# Designing a minibinder against 3-phosphoglycerate kinase

The target, 3-phosphoglycerate kinase from Gammaproteobacteria (possibly a single domain of it): MRTCFMLAGLLMVAPAWSFPFEVSEKIKGVDIAVETMDLGDNTGAVSLENYGSDAAQCNVRFRSGPGVPVSRNARIEPGQKSHVTAGFNHQVIRMRVDVRCQPAKGKR

The starting binder, 68 residues long: MSAEEAKELYERMNKAFRKIYNEILEELPKSGDREAVLKMAYAIEETWDRIVDAYEEIIEELEEEENQ

The site on the target includes Arg61, Arg63 and Arg96 on strands, a loop running from Ser64 to Pro69, and further loop residues including Trp17, Asn89, His90, Gln91, Ile93 and Arg94. The binder faces it with two helices.

Every structure and binding outcome here is computed, not measured. Each variant is built on and compared with the baseline, the best design so far.

## 1. What does glutamine in place of Asn14 do?

The variant is expected to be a stronger binder. Both amides, on helix 1, hydrogen-bond to the backbone of the target's Pro66, and the binder's Trp48 now also packs against the target's Gly67. Glutamine's extra methylene may let the bond form while the loop sits more snugly. Gln14 joins the baseline.

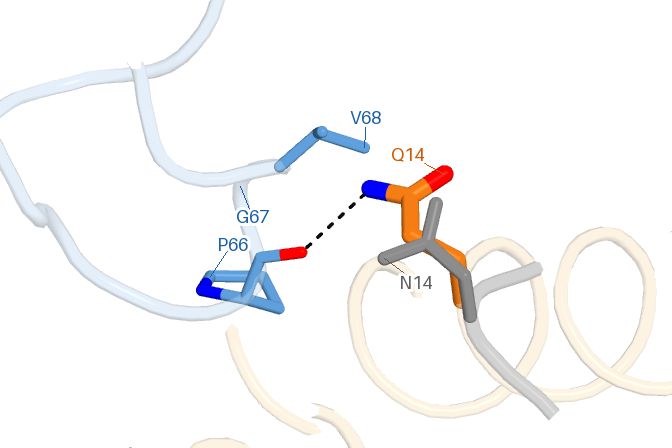
Glutamine (new side chain, orange) in place of Asn14 (old, gray), with the target's Pro66, Gly67 and Val68 in blue. These views use one predicted model apiece and draw its polar contacts as dashes; the text counts only contacts that most of the models share.

## 2. How does arginine in place of Glu56 fare?

Computed binding goes down. Glu56, on helix 2, forms a salt bridge with the target's Arg61, whereas arginine brings positive charges together, a likely source of repulsion. The binder's Phe17 and Glu45 gain contacts with the target's Gly65–Gly67 stretch, but its Trp48 loses its hydrogen bonds there. Glu56 stays.

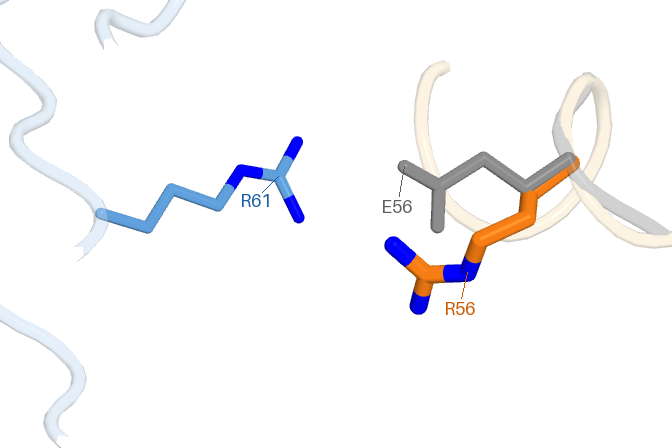
Arginine in place of Glu56 near the target's Arg61, with the old binder laid onto the new pose.

## 3. What happens with phenylalanine in place of Tyr10?

Predicted binding is essentially unchanged. Tyr10, on helix 1, only grazes the target's Val68 and Pro69, and phenylalanine just brushes Val68. The hydroxyl appears to contribute little at this edge of the interface. The baseline keeps tyrosine.

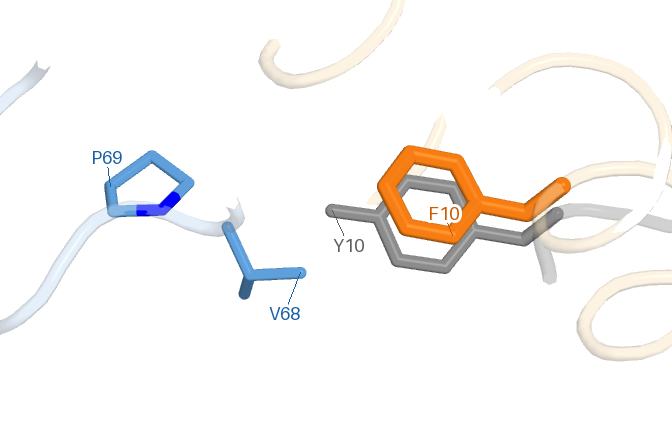
Phenylalanine in place of Tyr10, beside the target's Val68 and Pro69.

## 4. What about glutamine in place of Arg34, methionine in place of Glu45 and lysine in place of Glu46?

These helix 2 changes are predicted to impair binding severely, and no reliable complex emerges. In the baseline, Arg34 rests on the target's Trp17, Glu45 lies against its Gly65 and pairs with its Arg94, and Glu46 skims that same arginine. Removing acids and adding a positive charge there probably hurts, though no change is tested alone. The baseline stands.

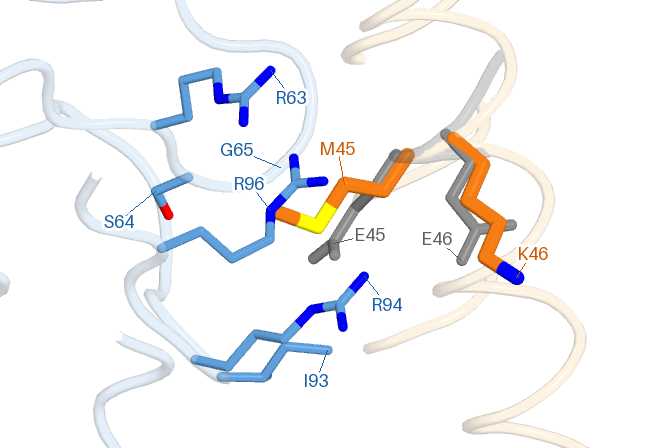
Methionine in place of Glu45 and lysine in place of Glu46, laid onto the earlier design's pose near the target's Gly65, Arg94 and Arg96.

## 5. What follows from lysine in place of Arg18, isoleucine in place of Asp49 and leucine in place of Glu56?

Computed binding falls sharply, leaving the binder's position uncertain. Arg18, on helix 1, originally lies against the target's Pro66. On helix 2, Asp49 forms salt bridges with the target's Arg63 and Arg96, and Glu56 with its Arg61. Hydrocarbon side chains cannot balance those charges, a plausible explanation, although the lysine may also matter. None is kept.

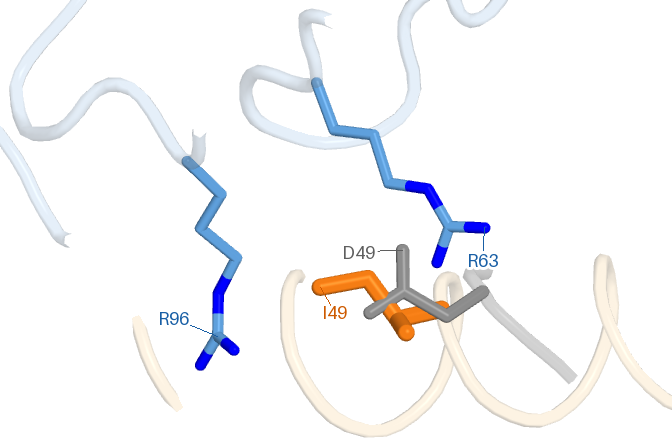
Isoleucine in place of Asp49, with the target's Arg63 and Arg96.

## 6. What does asparagine in place of Arg18 do?

This variant is expected to be a weaker binder. Asparagine still touches the target's Pro66, and the binder's Phe17 now does too. However, the binder's Tyr21 loses its packing on the target's Ile93, and Trp48 its packing on the target's Gly67. The longer arginine may help seat the helices, and it remains.

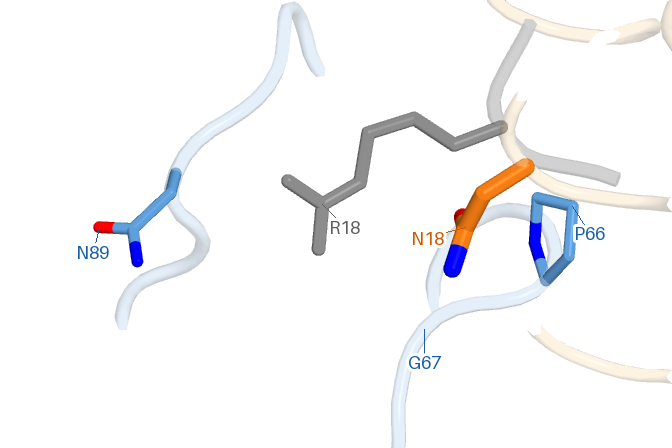
Asparagine in place of Arg18, near the target's Pro66, Gly67 and Asn89.

## 7. How do tryptophan in place of Tyr42, tryptophan in place of Glu45 and aspartate in place of Glu56 fare?

Together they are predicted to impair binding greatly, with no dependable placement on the target. In the baseline, these helix 2 residues meet the target's Ile93 and Arg94 (Tyr42), Gly65 and Arg94 (Glu45), and Arg61 (Glu56). Crowding by the large rings, a lost charge or aspartate's shorter reach could each contribute. All are discarded.

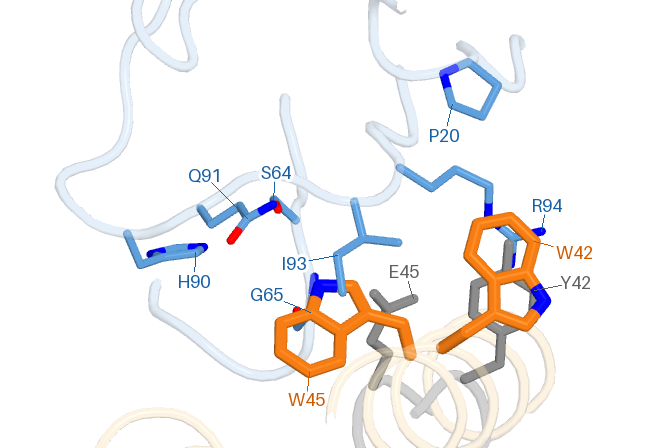
Tryptophan in place of both Tyr42 and Glu45, with the target's Gly65, Ile93 and Arg94.

## 8. What happens with leucine in place of Gln14, glycine in place of Glu45 and phenylalanine in place of Trp48?

A much weaker binder is expected, and its pose cannot be trusted. Gln14 on helix 1 and Trp48 on helix 2 hydrogen-bond to the backbone of the target's Pro66 loop, which neither replacement side chain can do. Glycine gives up Glu45's salt bridge to the target's Arg94 and may loosen the helix. These effects cannot be separated, and the baseline holds.

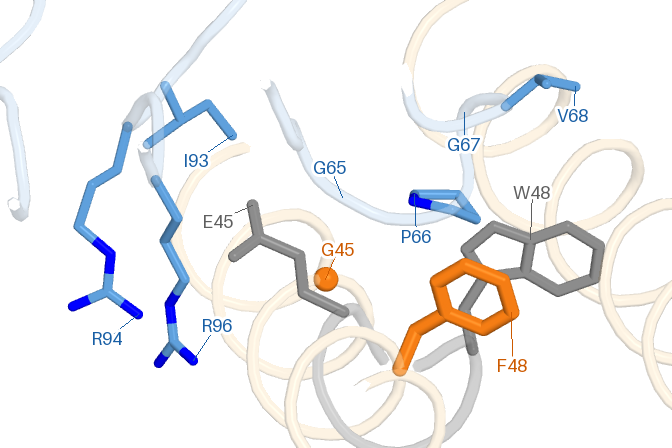
Phenylalanine in place of Trp48 and glycine in place of Glu45, with the target's Gly65, Pro66, Gly67 and Arg94.

## 9. What about methionine in place of Phe17, lysine in place of Tyr21 and phenylalanine in place of Leu25?

Computed binding drops steeply, without a credible docked structure. Along the baseline's helix 1, Phe17 grazes the target's Pro66, Tyr21 covers its Gly65, Pro66 and Ile93, and Leu25 meets its Gln91 and Ile93. Lysine seems ill suited to this largely nonpolar patch, but the other changes may share responsibility. None carries forward.

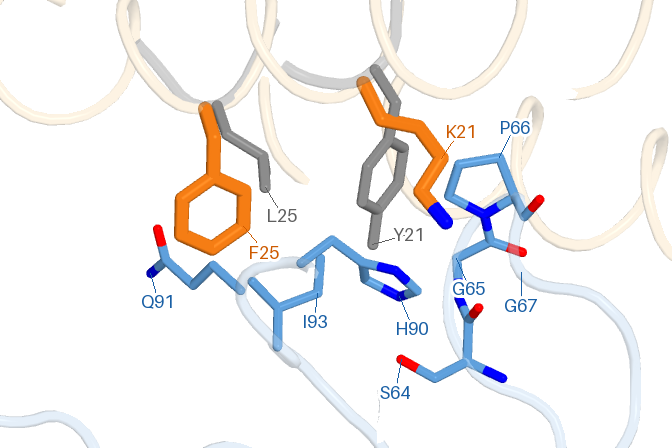
Lysine in place of Tyr21 and phenylalanine in place of Leu25, laid onto the earlier design's pose beside the target's Pro66, Gln91 and Ile93.

## 10. What does tyrosine in place of Glu56 do?

It is predicted to impair binding. The salt bridge to the target's Arg61 gives way to a glancing contact. The binder's Glu45 gains a hydrogen bond to the target's Gly65, but Trp48 loses hold of the target's Gly67, and Val52 of its Pro69. Since neutral and positive replacements both fall short, the negative charge probably matters. Glu56 is retained.

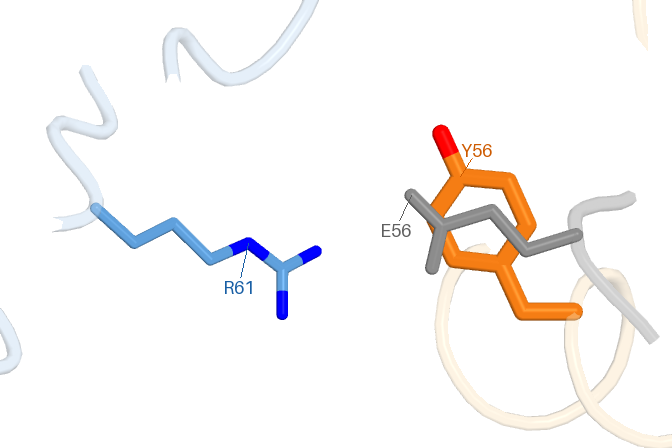
Tyrosine in place of Glu56, next to the target's Arg61.

## 11. How does serine in place of Tyr21 fare?

Computed binding goes far down, and the complex is no longer confidently modelled. Serine is presumably too small to span the target's Gly65, Pro66 and Ile93 as the ring does. As a lone change, it points to a major role for this helix 1 position. Tyr21 stays in the baseline.

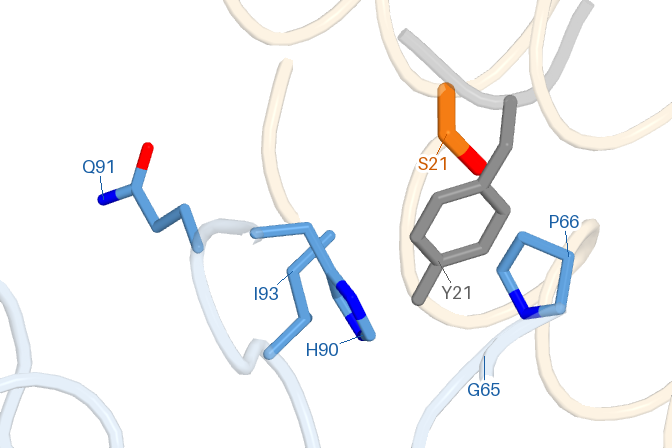
Serine in place of Tyr21, with the target's Gly65, Pro66 and Ile93.

## 12. What happens with histidine in place of Gln14?

The result is expected to be a weaker binder. Histidine keeps the hydrogen bond to the backbone of the target's Pro66, so the contacts do not explain the decline. Its rigid ring may fit less comfortably than a flexible amide. Gln14 remains.

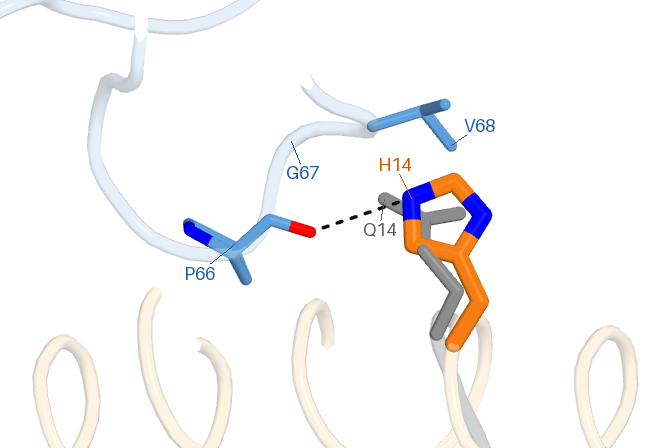
Histidine in place of Gln14, beside the target's Pro66, Gly67 and Val68.

## 13. What does tryptophan in place of Tyr21 do?

This change is predicted to improve binding. Tryptophan keeps tyrosine's packing on the target's Gly65, Pro66 and Ile93, extends to His90 and hydrogen-bonds to the backbone of Gln91. The binder's Glu45 also gains a hydrogen bond to the backbone of the target's Gly65, plus packing and a salt bridge with its Arg96. The broader ring, with its NH donor, seems to bridge the target's loops better. Trp21 enters the baseline.

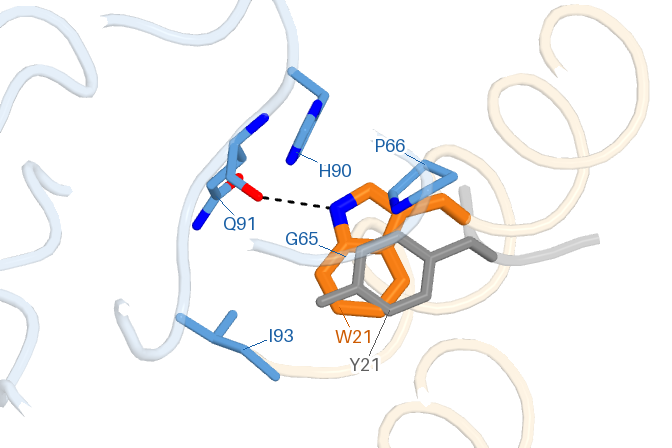
Tryptophan in place of Tyr21, among the target's Gly65, Pro66, His90, Gln91 and Ile93.

## 14. What about isoleucine in place of Pro29?

Computed binding goes down substantially. Pro29, on helix 1, has no lasting target contact. Isoleucine packs on the target's Trp17, as do the binder's Val37 and Leu38, and Val37 also reaches the target's Ile93. Meanwhile, the binder's Leu25, Tyr42 and Glu45 lose, respectively, packing on the target's Gln91, packing on Ile93 and the salt bridge to Arg96. The new contacts may pull the binder from a better position. Pro29 is kept.

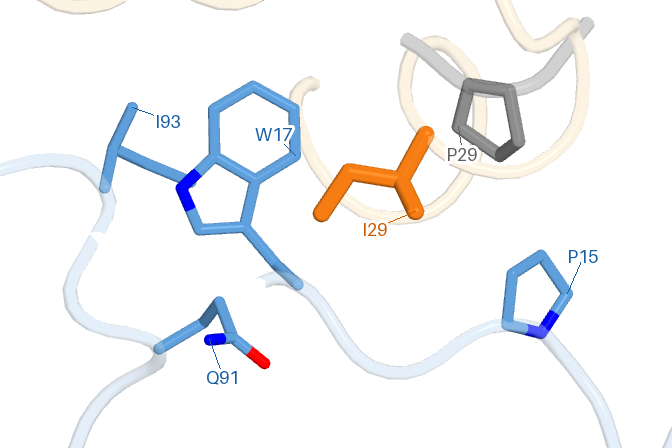
Isoleucine in place of Pro29, with the target's Pro15, Trp17, Gln91 and Ile93.

## 15. How does leucine in place of Trp48 fare?

The variant is expected to be a far weaker binder, with no convincing pose. Trp48, on helix 2, packs against the target's Pro66 and Gly67 and hydrogen-bonds to their backbone. Leucine has neither the flat face nor the donor, so hydrophobicity alone appears insufficient. Trp48 stays.

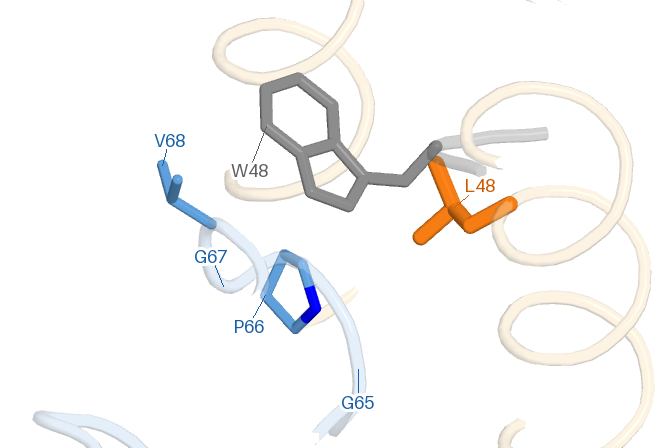
Leucine in place of Trp48, beside the target's Gly65, Pro66, Gly67 and Val68.

## 16. What follows from isoleucine in place of Ala3, alanine in place of Glu26 and leucine in place of Ile58?

Computed binding goes up. Positions 3 and 26 on helix 1 and 58 on helix 2 make no steady target contact before or after, so contacts offer no explanation. Alanine and leucine favor helices and might steady the fold, but no single change can be credited. All three join the baseline.

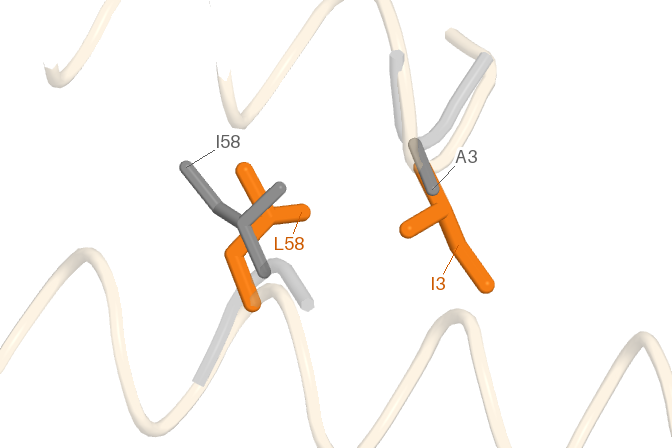
Isoleucine in place of Ala3 and leucine in place of Ile58, with no target residue close enough to draw.

## 17. What happens with glutamate in place of Tyr10, isoleucine in place of Leu28 and proline in place of Glu45?

The combination is predicted to impair binding heavily, leaving the pose unresolved. On the baseline's helix 1, Tyr10 now packs on the target's Val68 and Leu28 brushes its Trp17. Glu45 engages the target's Gly65, Arg94 and Arg96. Proline removes that charge and could kink helix 2, making it a likely but unproven cause. The baseline is unchanged.

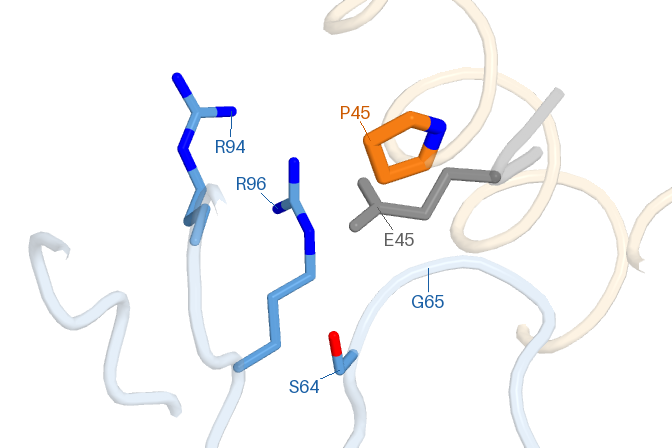
Proline in place of Glu45, with the target's Ser64, Gly65, Arg94 and Arg96.

## What does this target want from a binder?

The best design is variant 16, which carries Ile3, Gln14, Trp21, Ala26 and Leu58. It has a confidently modelled interface and is expected to be a much stronger binder than the starting design.

Its sequence: MSIEEAKELYERMQKAFRKIWNEILAELPKSGDREAVLKMAYAIEETWDRIVDAYEELIEELEEEENQ

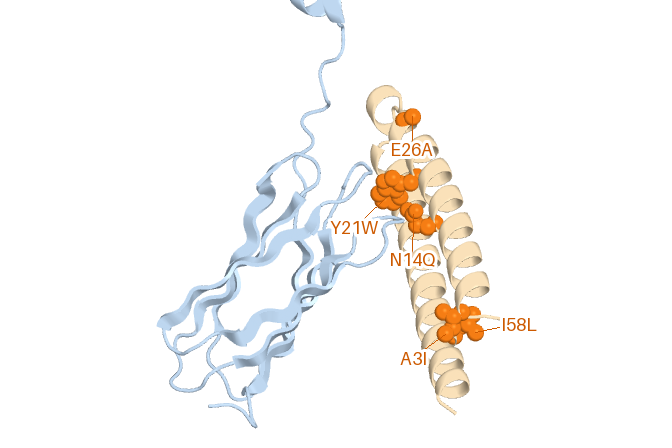
The whole final complex, with the target pale blue, the binder pale orange and side chains that differ from the start as orange spheres.

The predictions favor large aromatic side chains that can also hydrogen-bond to the target's loop backbone. The binder's Trp21 spans the target's Pro66 and Ile93 loops, while Trp48 holds Pro66 and Gly67. Of the residues tried at binder position 14, glutamine is the preferred partner for the Pro66 backbone. Arginine is favored over asparagine at 18, where it finally meets the target's Asn89 and His90.

Acids on helix 2 complement the target's arginines: Glu45 pairs with Arg94 and Arg96, Asp49 with Arg96, and Glu56 with Arg61. Only Glu56 is tested alone, so the case for the others is less direct. Nonpolar packing completes the interface, with the binder's Leu25 and Tyr42 on the target's Ile93, Val52 on Pro69, and Tyr10 on Val68. Phenylalanine serves about as well at position 10 in the one variant that tries it.

The predictions argue against small or aliphatic replacements for the rings at 21 and 48, against removing or reversing the charge at 56, and against trading Pro29 for hydrophobic contact with the target's Trp17.